# Designing a minibinder for a Marinoscillum HPt domain

The target is an HPt domain-containing protein from Marinoscillum.

Target sequence: MANTGENFRTDIDRDYFKGILNAFVREMPEKLRFLALASRHGDFAEVGFIAHHIAARCEVIAANEISATARQLEVEANSHSSNVSHSVRSLVNDMQKFMQQMGYDMADQSHS

Starting binder: SDLLSDEQLDRIVRELAERRGMSEQDALIFIIKAFLYGDPDRLSPEGREKYEELKEIFARVHEEVAAERAA

A model of the two together, with the target as the first chain:
């Protein structure tokens, strides 16, 4: 009984981080659609800002292919490259492949 | 269904804590902040070293998981 309290804070913080990761993955398709919209409207500052943060987060979790694609997109947005829309599409494809490879699914298994 | 299991995350936290001489709680808080803010350019030199070691540890854990699934 007395020993269960020693791990309580770590279990809570672990659950918190996993919740942040799940939210990141769950919200990513919508964020990528918004990124594509910003690209179509020529809002390259917004594209670069979003790409920067995607790259940094993916680096932390070693999603390196996605991070490299997002870094390239950030560079292209900052230089107003005509390749920005193509690179947004590549980032979408990389994210989908990563989720499939890791078996990640936003639908929770109820009652498992 | 999760990107990381509880055991995988515990391994990452413990290894970072041991490598950097910090508590496991502080290591986990560092990981949370690194992920949420994603701005290594604003870290101290010591913080950047932790960030780079964190990336190496995560990469190793992903390689181990991939190897287990392939076997």
């Amino acid at each position: 009984m007395a020993n269960t309290g020693e791990n309580f804070r770590t279990d809570i913080d672990r659950d918190y981080f996993k919740g942040i990761l799940n939210a990141f993955v769950r919200e990513m398709p919508e964020k990528l659609r918004f990124l594509a919209l910003a690209s179509r409207h020529g809002d390259f500052a917004e594209v670069g800002f979003i790409a920067h943060h995607i790259a940094a987060r993916c680096e932390v979790i070693a999603a390196n292919e996605i991070s490299a694609t997002a870094r390239q997109l950030e560079v292209e947005a900052n230089s107003h490259s005509s390749n920005v829309s193509h690179s947004v599409r590549s980032l979408v494809n990389d994210m989908q492949k990563f989720m499939q490879q890791m078996g990640y699914d936003m639908a929770d298994q109820s009652h498992s | 269904s999760d990107l990381l299991s509880d055991e995988q995350l515990d391994r990452i936290v413990r290894e970072l804590a041991e490598r950097r001489g910090m508590s496991e709680q502080d290591a986990l808080i560092f990981i949370i902040k690194a992920f949420l803010y994603g701005d290594p350019d604003r870290l101290s030199p010591e913080g950047r070293e932790k960030y780079e070691e964190l990336k190496e540890i995560f990469a190793r854990v992903h390689e181990e998981v991939a190897a287990e699934r392939a076997a």

All structures and binding effects described here come from computation rather than measurement.

## The binder's helices and N-terminal loop

Step 1. Does the replacement A66R help the binder stick to the target?

Result: No, predicted binding stays roughly where it was. The alanine in binder helix 3 has no steady contact, and arginine only grazes the target's Q101. Contacts appear elsewhere, including a hydrogen bond from binder D2 to target N22, without a net benefit. The starting design remains the parent sequence, the best so far and the basis for the next step.

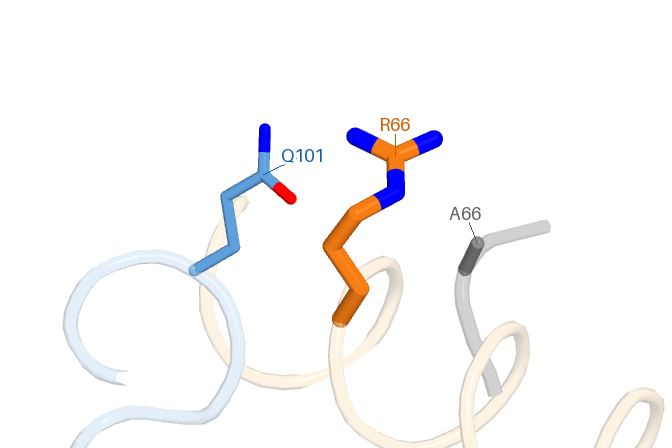
A66R beside target Q101, with the old side chain in gray, the new one in orange and the target's residues in blue. Here and below, any dashes link polar atoms that lie close in one sampled model; the text goes by what most predictions agree on, which may be fewer bonds.

Step 2. Does F35K make this a better or a worse binder?

Result: A worse binder, by prediction. F35, in binder helix 2, packs against the target's F17, I20, L21, F24, R57, V60 and I61, and its backbone hydrogen-bonds to R57. The lysine variant cannot be placed reliably on the target. A charged tip probably suits this largely hydrophobic pocket poorly, so F35 stays.

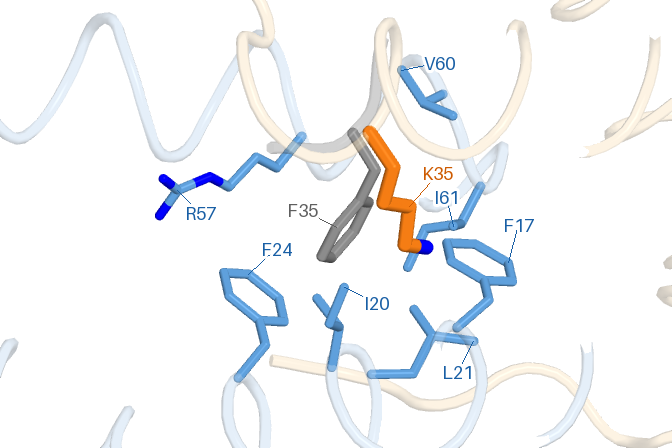
F35K laid onto the earlier design's pose, with target F17, I20, L21, F24, R57, V60 and I61.

Step 3. Would the L4K variant be a stronger or a weaker candidate?

Result: Weaker, the prediction suggests. L4, in the binder's N-terminal loop, lightly brushes target K18 and L21. With lysine, the binding arrangement becomes uncertain, perhaps because a positive charge is unwelcome beside K18 and the nonpolar L21. The replacement is dropped.

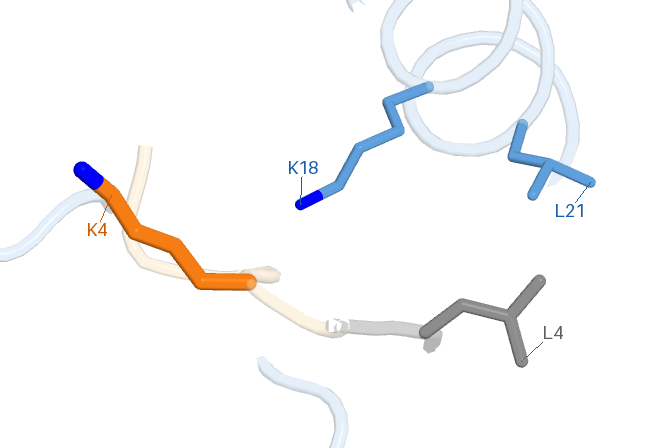
L4K laid onto the earlier design's pose, near target K18 and L21.

Step 4. Does F58Y improve the binder's hold on the target?

Result: No, it makes predicted binding worse. F58, in binder helix 3, rests against target V60 and I61, while the tyrosine variant yields no dependable model of the complex. The added hydroxyl may lack room or a hydrogen-bond partner among these hydrophobic side chains. F58 is retained.

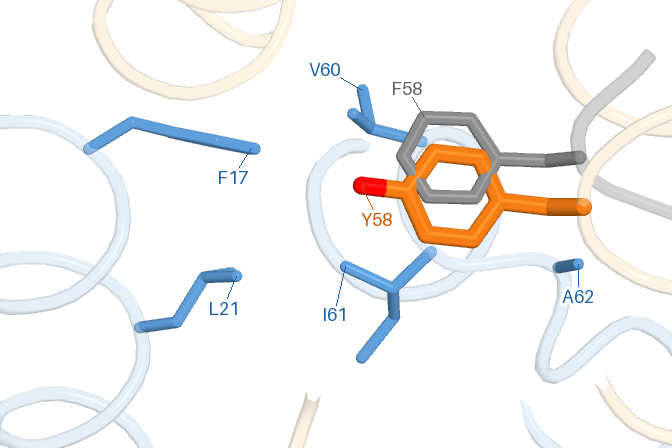
F58Y with target F17, L21, V60, I61 and A62.

## Around the target's L21, V60 and C-terminal region

Step 5. Is the binder better or worse with L4I?

Result: Better, as modelled. Where leucine only skims target K18 and L21, isoleucine packs against L21. The neighboring loop gains contacts too: binder D2 and the backbone of L3 hydrogen-bond to target N22, and L3 meets target V25. Branching closer to the backbone may help seat the loop while keeping the nonpolar character that lysine gives up. L4I enters the parent sequence.

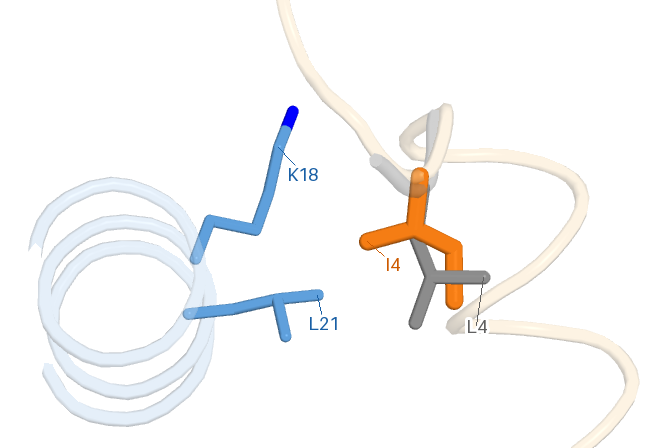
L4I beside target K18 and L21.

Step 6. Would A34E give a stronger or a weaker candidate?

Result: Much weaker, according to the prediction. A34, next to F35 in binder helix 2, makes only slight contact with target V60. With glutamate, no reliable bound position emerges. A longer, charged side chain may crowd this spot or become buried without a partner. Alanine stays.

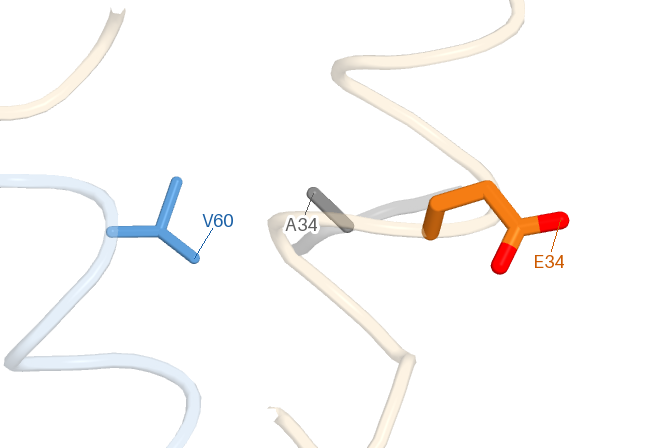
A34E laid onto the earlier design's pose, near target V60.

Step 7. Does H62F make the binder stick better?

Result: Yes, it improves predicted binding. In the parent sequence, this histidine in helix 3 hardly reaches target I61, whereas phenylalanine packs against both I61 and M102. A nonpolar ring plausibly suits these hydrophobic neighbors better. Binder R69 also settles against M102, and target E59 exchanges a hydrogen bond with binder Y51 for a salt bridge with binder K55. H62F is carried forward.

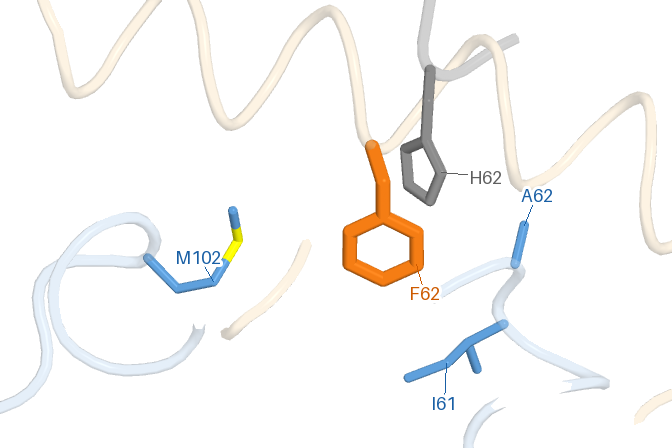
H62F with target I61, A62 and M102.

Step 8. Does S1H turn this into a better or a worse binder?

Result: Neither; predicted binding stays comparable. The serine at the binder's N-terminus lies at the fringe of target N22 and Y104. Histidine packs against Y104, but a contact at a potentially mobile chain end may be worth little. The parent sequence keeps S1.

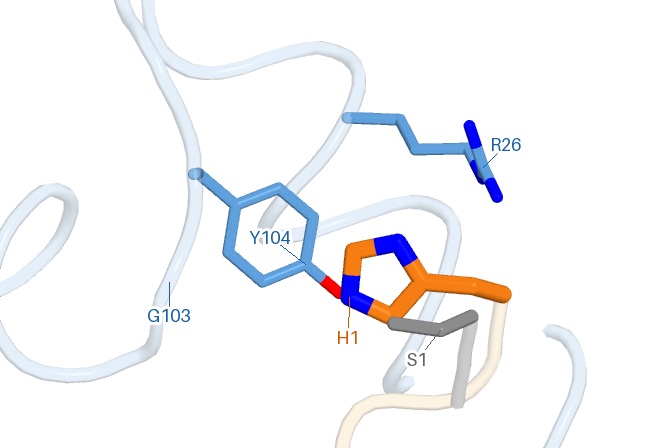
S1H with target R26, G103 and Y104.

Step 9. Would the A59R variant be a stronger or a weaker candidate?

Result: Stronger, the prediction suggests. Alanine in binder helix 3 just brushes the target's A62, and arginine packs against it. No new salt bridge appears, so the benefit may come from the long side chain covering more surface, though this contact is only a partial explanation. A59R joins the parent sequence.

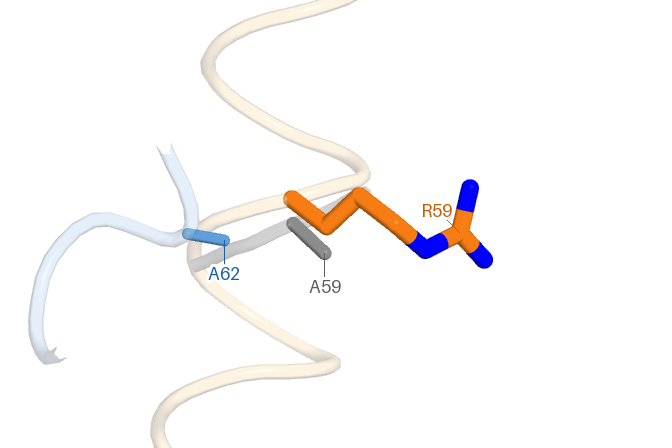
A59R beside target A62.

## The target helix from R14 to V25

Step 10. Does L3P help the binder hold the target?

Result: No, predicted binding gets worse. L3, in the binder's N-terminal loop, packs against target L21, V25 and M102, and its backbone hydrogen-bonds to N22. Proline touches target L21, N22, V25 and Y104 but loses M102 and that hydrogen bond. The backbone bonds from binder S1 to target Y104 and from binder I4 to target K18 also vanish, as does binder D2's packing on K18. Proline lacks a backbone NH and restricts the chain's shape, which probably unsettles the loop. L3 stays.

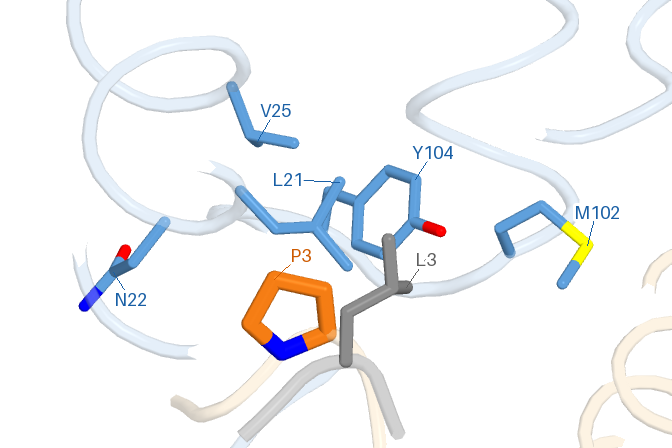
L3P with target L21, N22, V25, M102 and Y104.

Step 11. Is the binder better or worse with F35Q?

Result: Far worse, by prediction. Glutamine replaces the helix 2 ring that sits among target F17, I20, L21, F24, R57, V60 and I61, and the variant has no trustworthy placement. Glutamine is neutral, so the lysine's charge is unlikely to be the whole problem at this position. Both outcomes suggest a pocket that needs hydrophobic bulk, and F35 is kept.

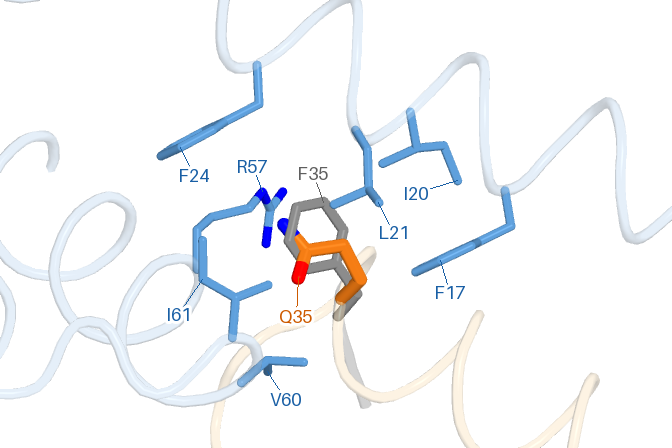
F35Q laid onto the earlier design's pose, with target F17, I20, L21, F24, R57, V60 and I61.

Step 12. Would L9M give a stronger or a weaker candidate?

Result: Neither; the two are predicted to be equivalent. In binder helix 1, leucine and methionine both pack against target R14, F17 and K18, so either hydrophobic shape seems to fit. Elsewhere, binder D6 comes near the like-charged target D15, and packing is lost between binder L3 and target L21 and between binder D10 and target R14. The parent sequence retains L9.

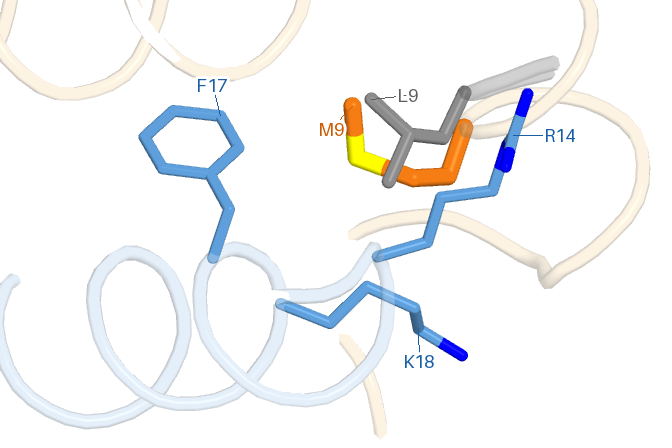
L9M with target R14, F17 and K18.

Step 13. Does D2Y make the binder stick better?

Result: No, it worsens predicted binding. D2, in the binder's N-terminal loop, packs against target K18, forms a salt bridge with it and hydrogen-bonds to target N22. Tyrosine touches both residues but makes neither polar interaction. The backbone bonds from binder S1, L3 and I4 to target Y104, N22 and K18, respectively, also disappear. Aspartate seems to help pin the whole loop, and it stays.

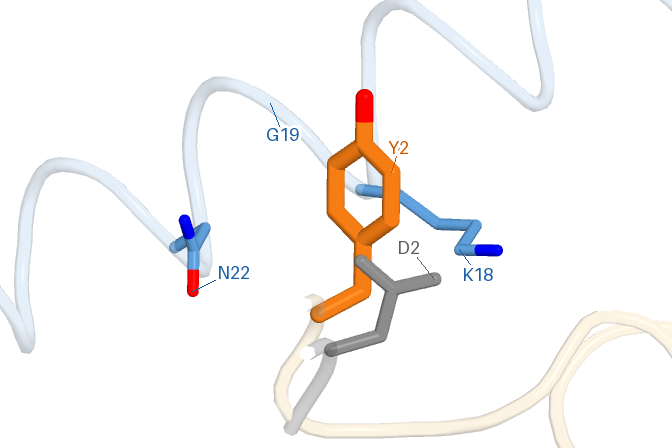
D2Y with target K18, G19 and N22.

## Along binder helices 1 and 3

Step 14. Does R69Q make this a better or a worse binder?

Result: A worse binder, as modelled. R69, near the end of binder helix 3, packs against target M102 and hydrogen-bonds to its backbone. Glutamine, probably too short, keeps no steady contact. Binder V65 also leaves M102, and binder S1 and I4 lose their backbone bonds to target Y104 and K18. The parent sequence keeps R69.

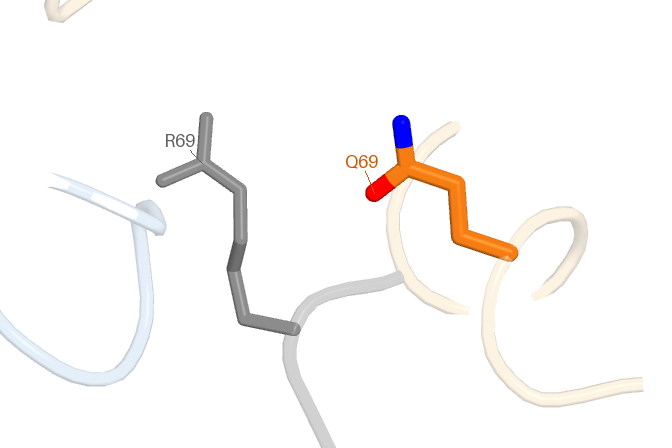
R69Q with the old binder laid onto the new pose, and no target residue close enough to be drawn.

Step 15. Would the R11E variant be a stronger or a weaker candidate?

Result: Neither; it looks equivalent in the prediction. Position 11, in binder helix 1, has no steady target contact as arginine or as glutamate, which likely explains why reversing its charge matters so little. The replacement is not adopted.

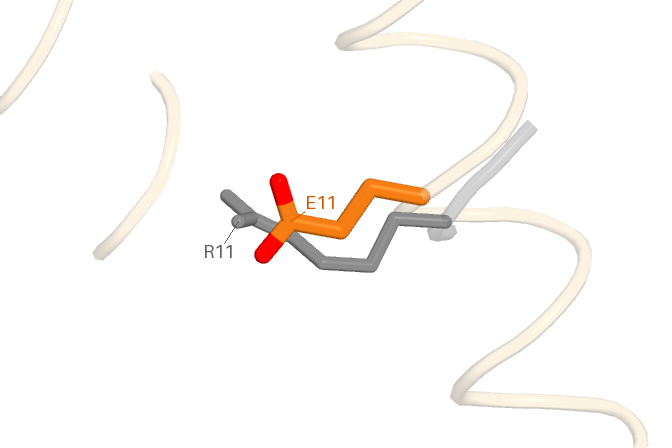
R11E, with no target residue close enough to be drawn.

Step 16. Does K55R improve the binder's hold on the target?

Result: Yes, predicted binding improves. K55, in binder helix 3, packs against target E59 and V60 and forms a salt bridge with E59. Arginine still meets V60 but trades the salt bridge for hydrogen bonds to the E59 backbone and to target N64. Its broad guanidinium group can reach several acceptors, which may outweigh both that loss and the lost packing of binder D10 on target R14. K55R is kept.

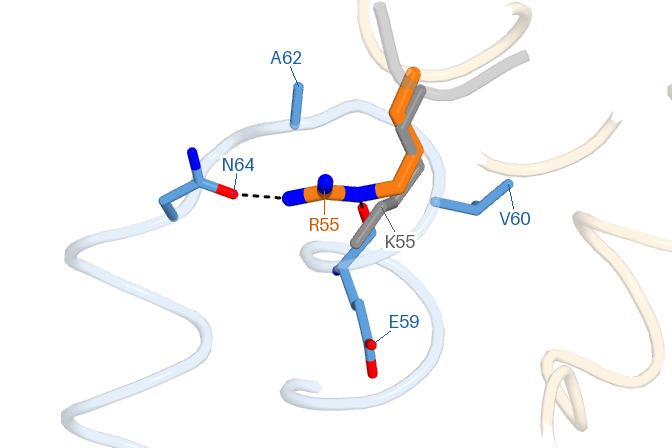
K55R with target E59, V60, A62 and N64.

## What this target wants from a binder

The best design combines L4I, K55R, A59R and H62F. It is predicted to bind far better than the starting design, with a confidently modelled interface.

Final binder: SDLISDEQLDRIVRELAERRGMSEQDALIFIIKAFLYGDPDRLSPEGREKYEELREIFRRVFEEVAAERAA

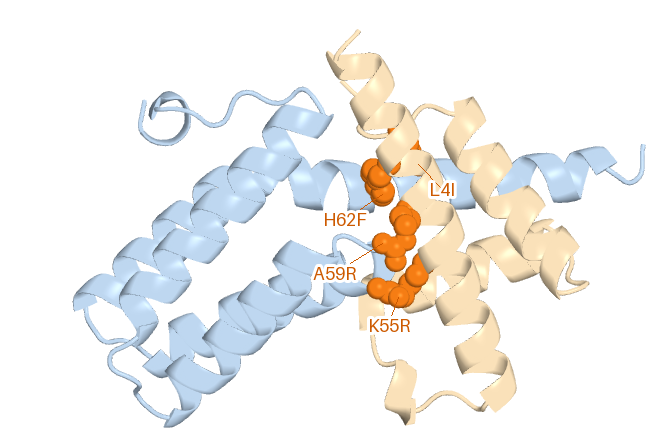
The whole final complex, with the target in pale blue, the binder in pale orange and the side chains that differ from the start as orange spheres.

The predictions favor a hydrophobic center, with binder F35 in the pocket around target F17, I20, L21 and F24, binder F58 and F62 against target I61, and a small A34 alongside. Binder L28, I31, I32 and L36 extend this surface, although they are untested here. Position 9 accepts leucine or methionine.

In the binder's N-terminal loop, they favor aspartate at position 2 for target K18 and N22, leucine at 3 and isoleucine at 4 for target L21, and a backbone free to hydrogen-bond. Along helix 3, they favor arginine at 55, 59 and 69, reaching target E59 and N64, A62, and M102, respectively. The replacements tried at binder positions 1, 11 and 66 make little predicted difference.

The predictions argue against polar or charged side chains at binder position 35, glutamate at 34, a hydroxyl on the ring at 58, lysine at 4, proline at 3, and giving up the polar contacts of D2 or R69.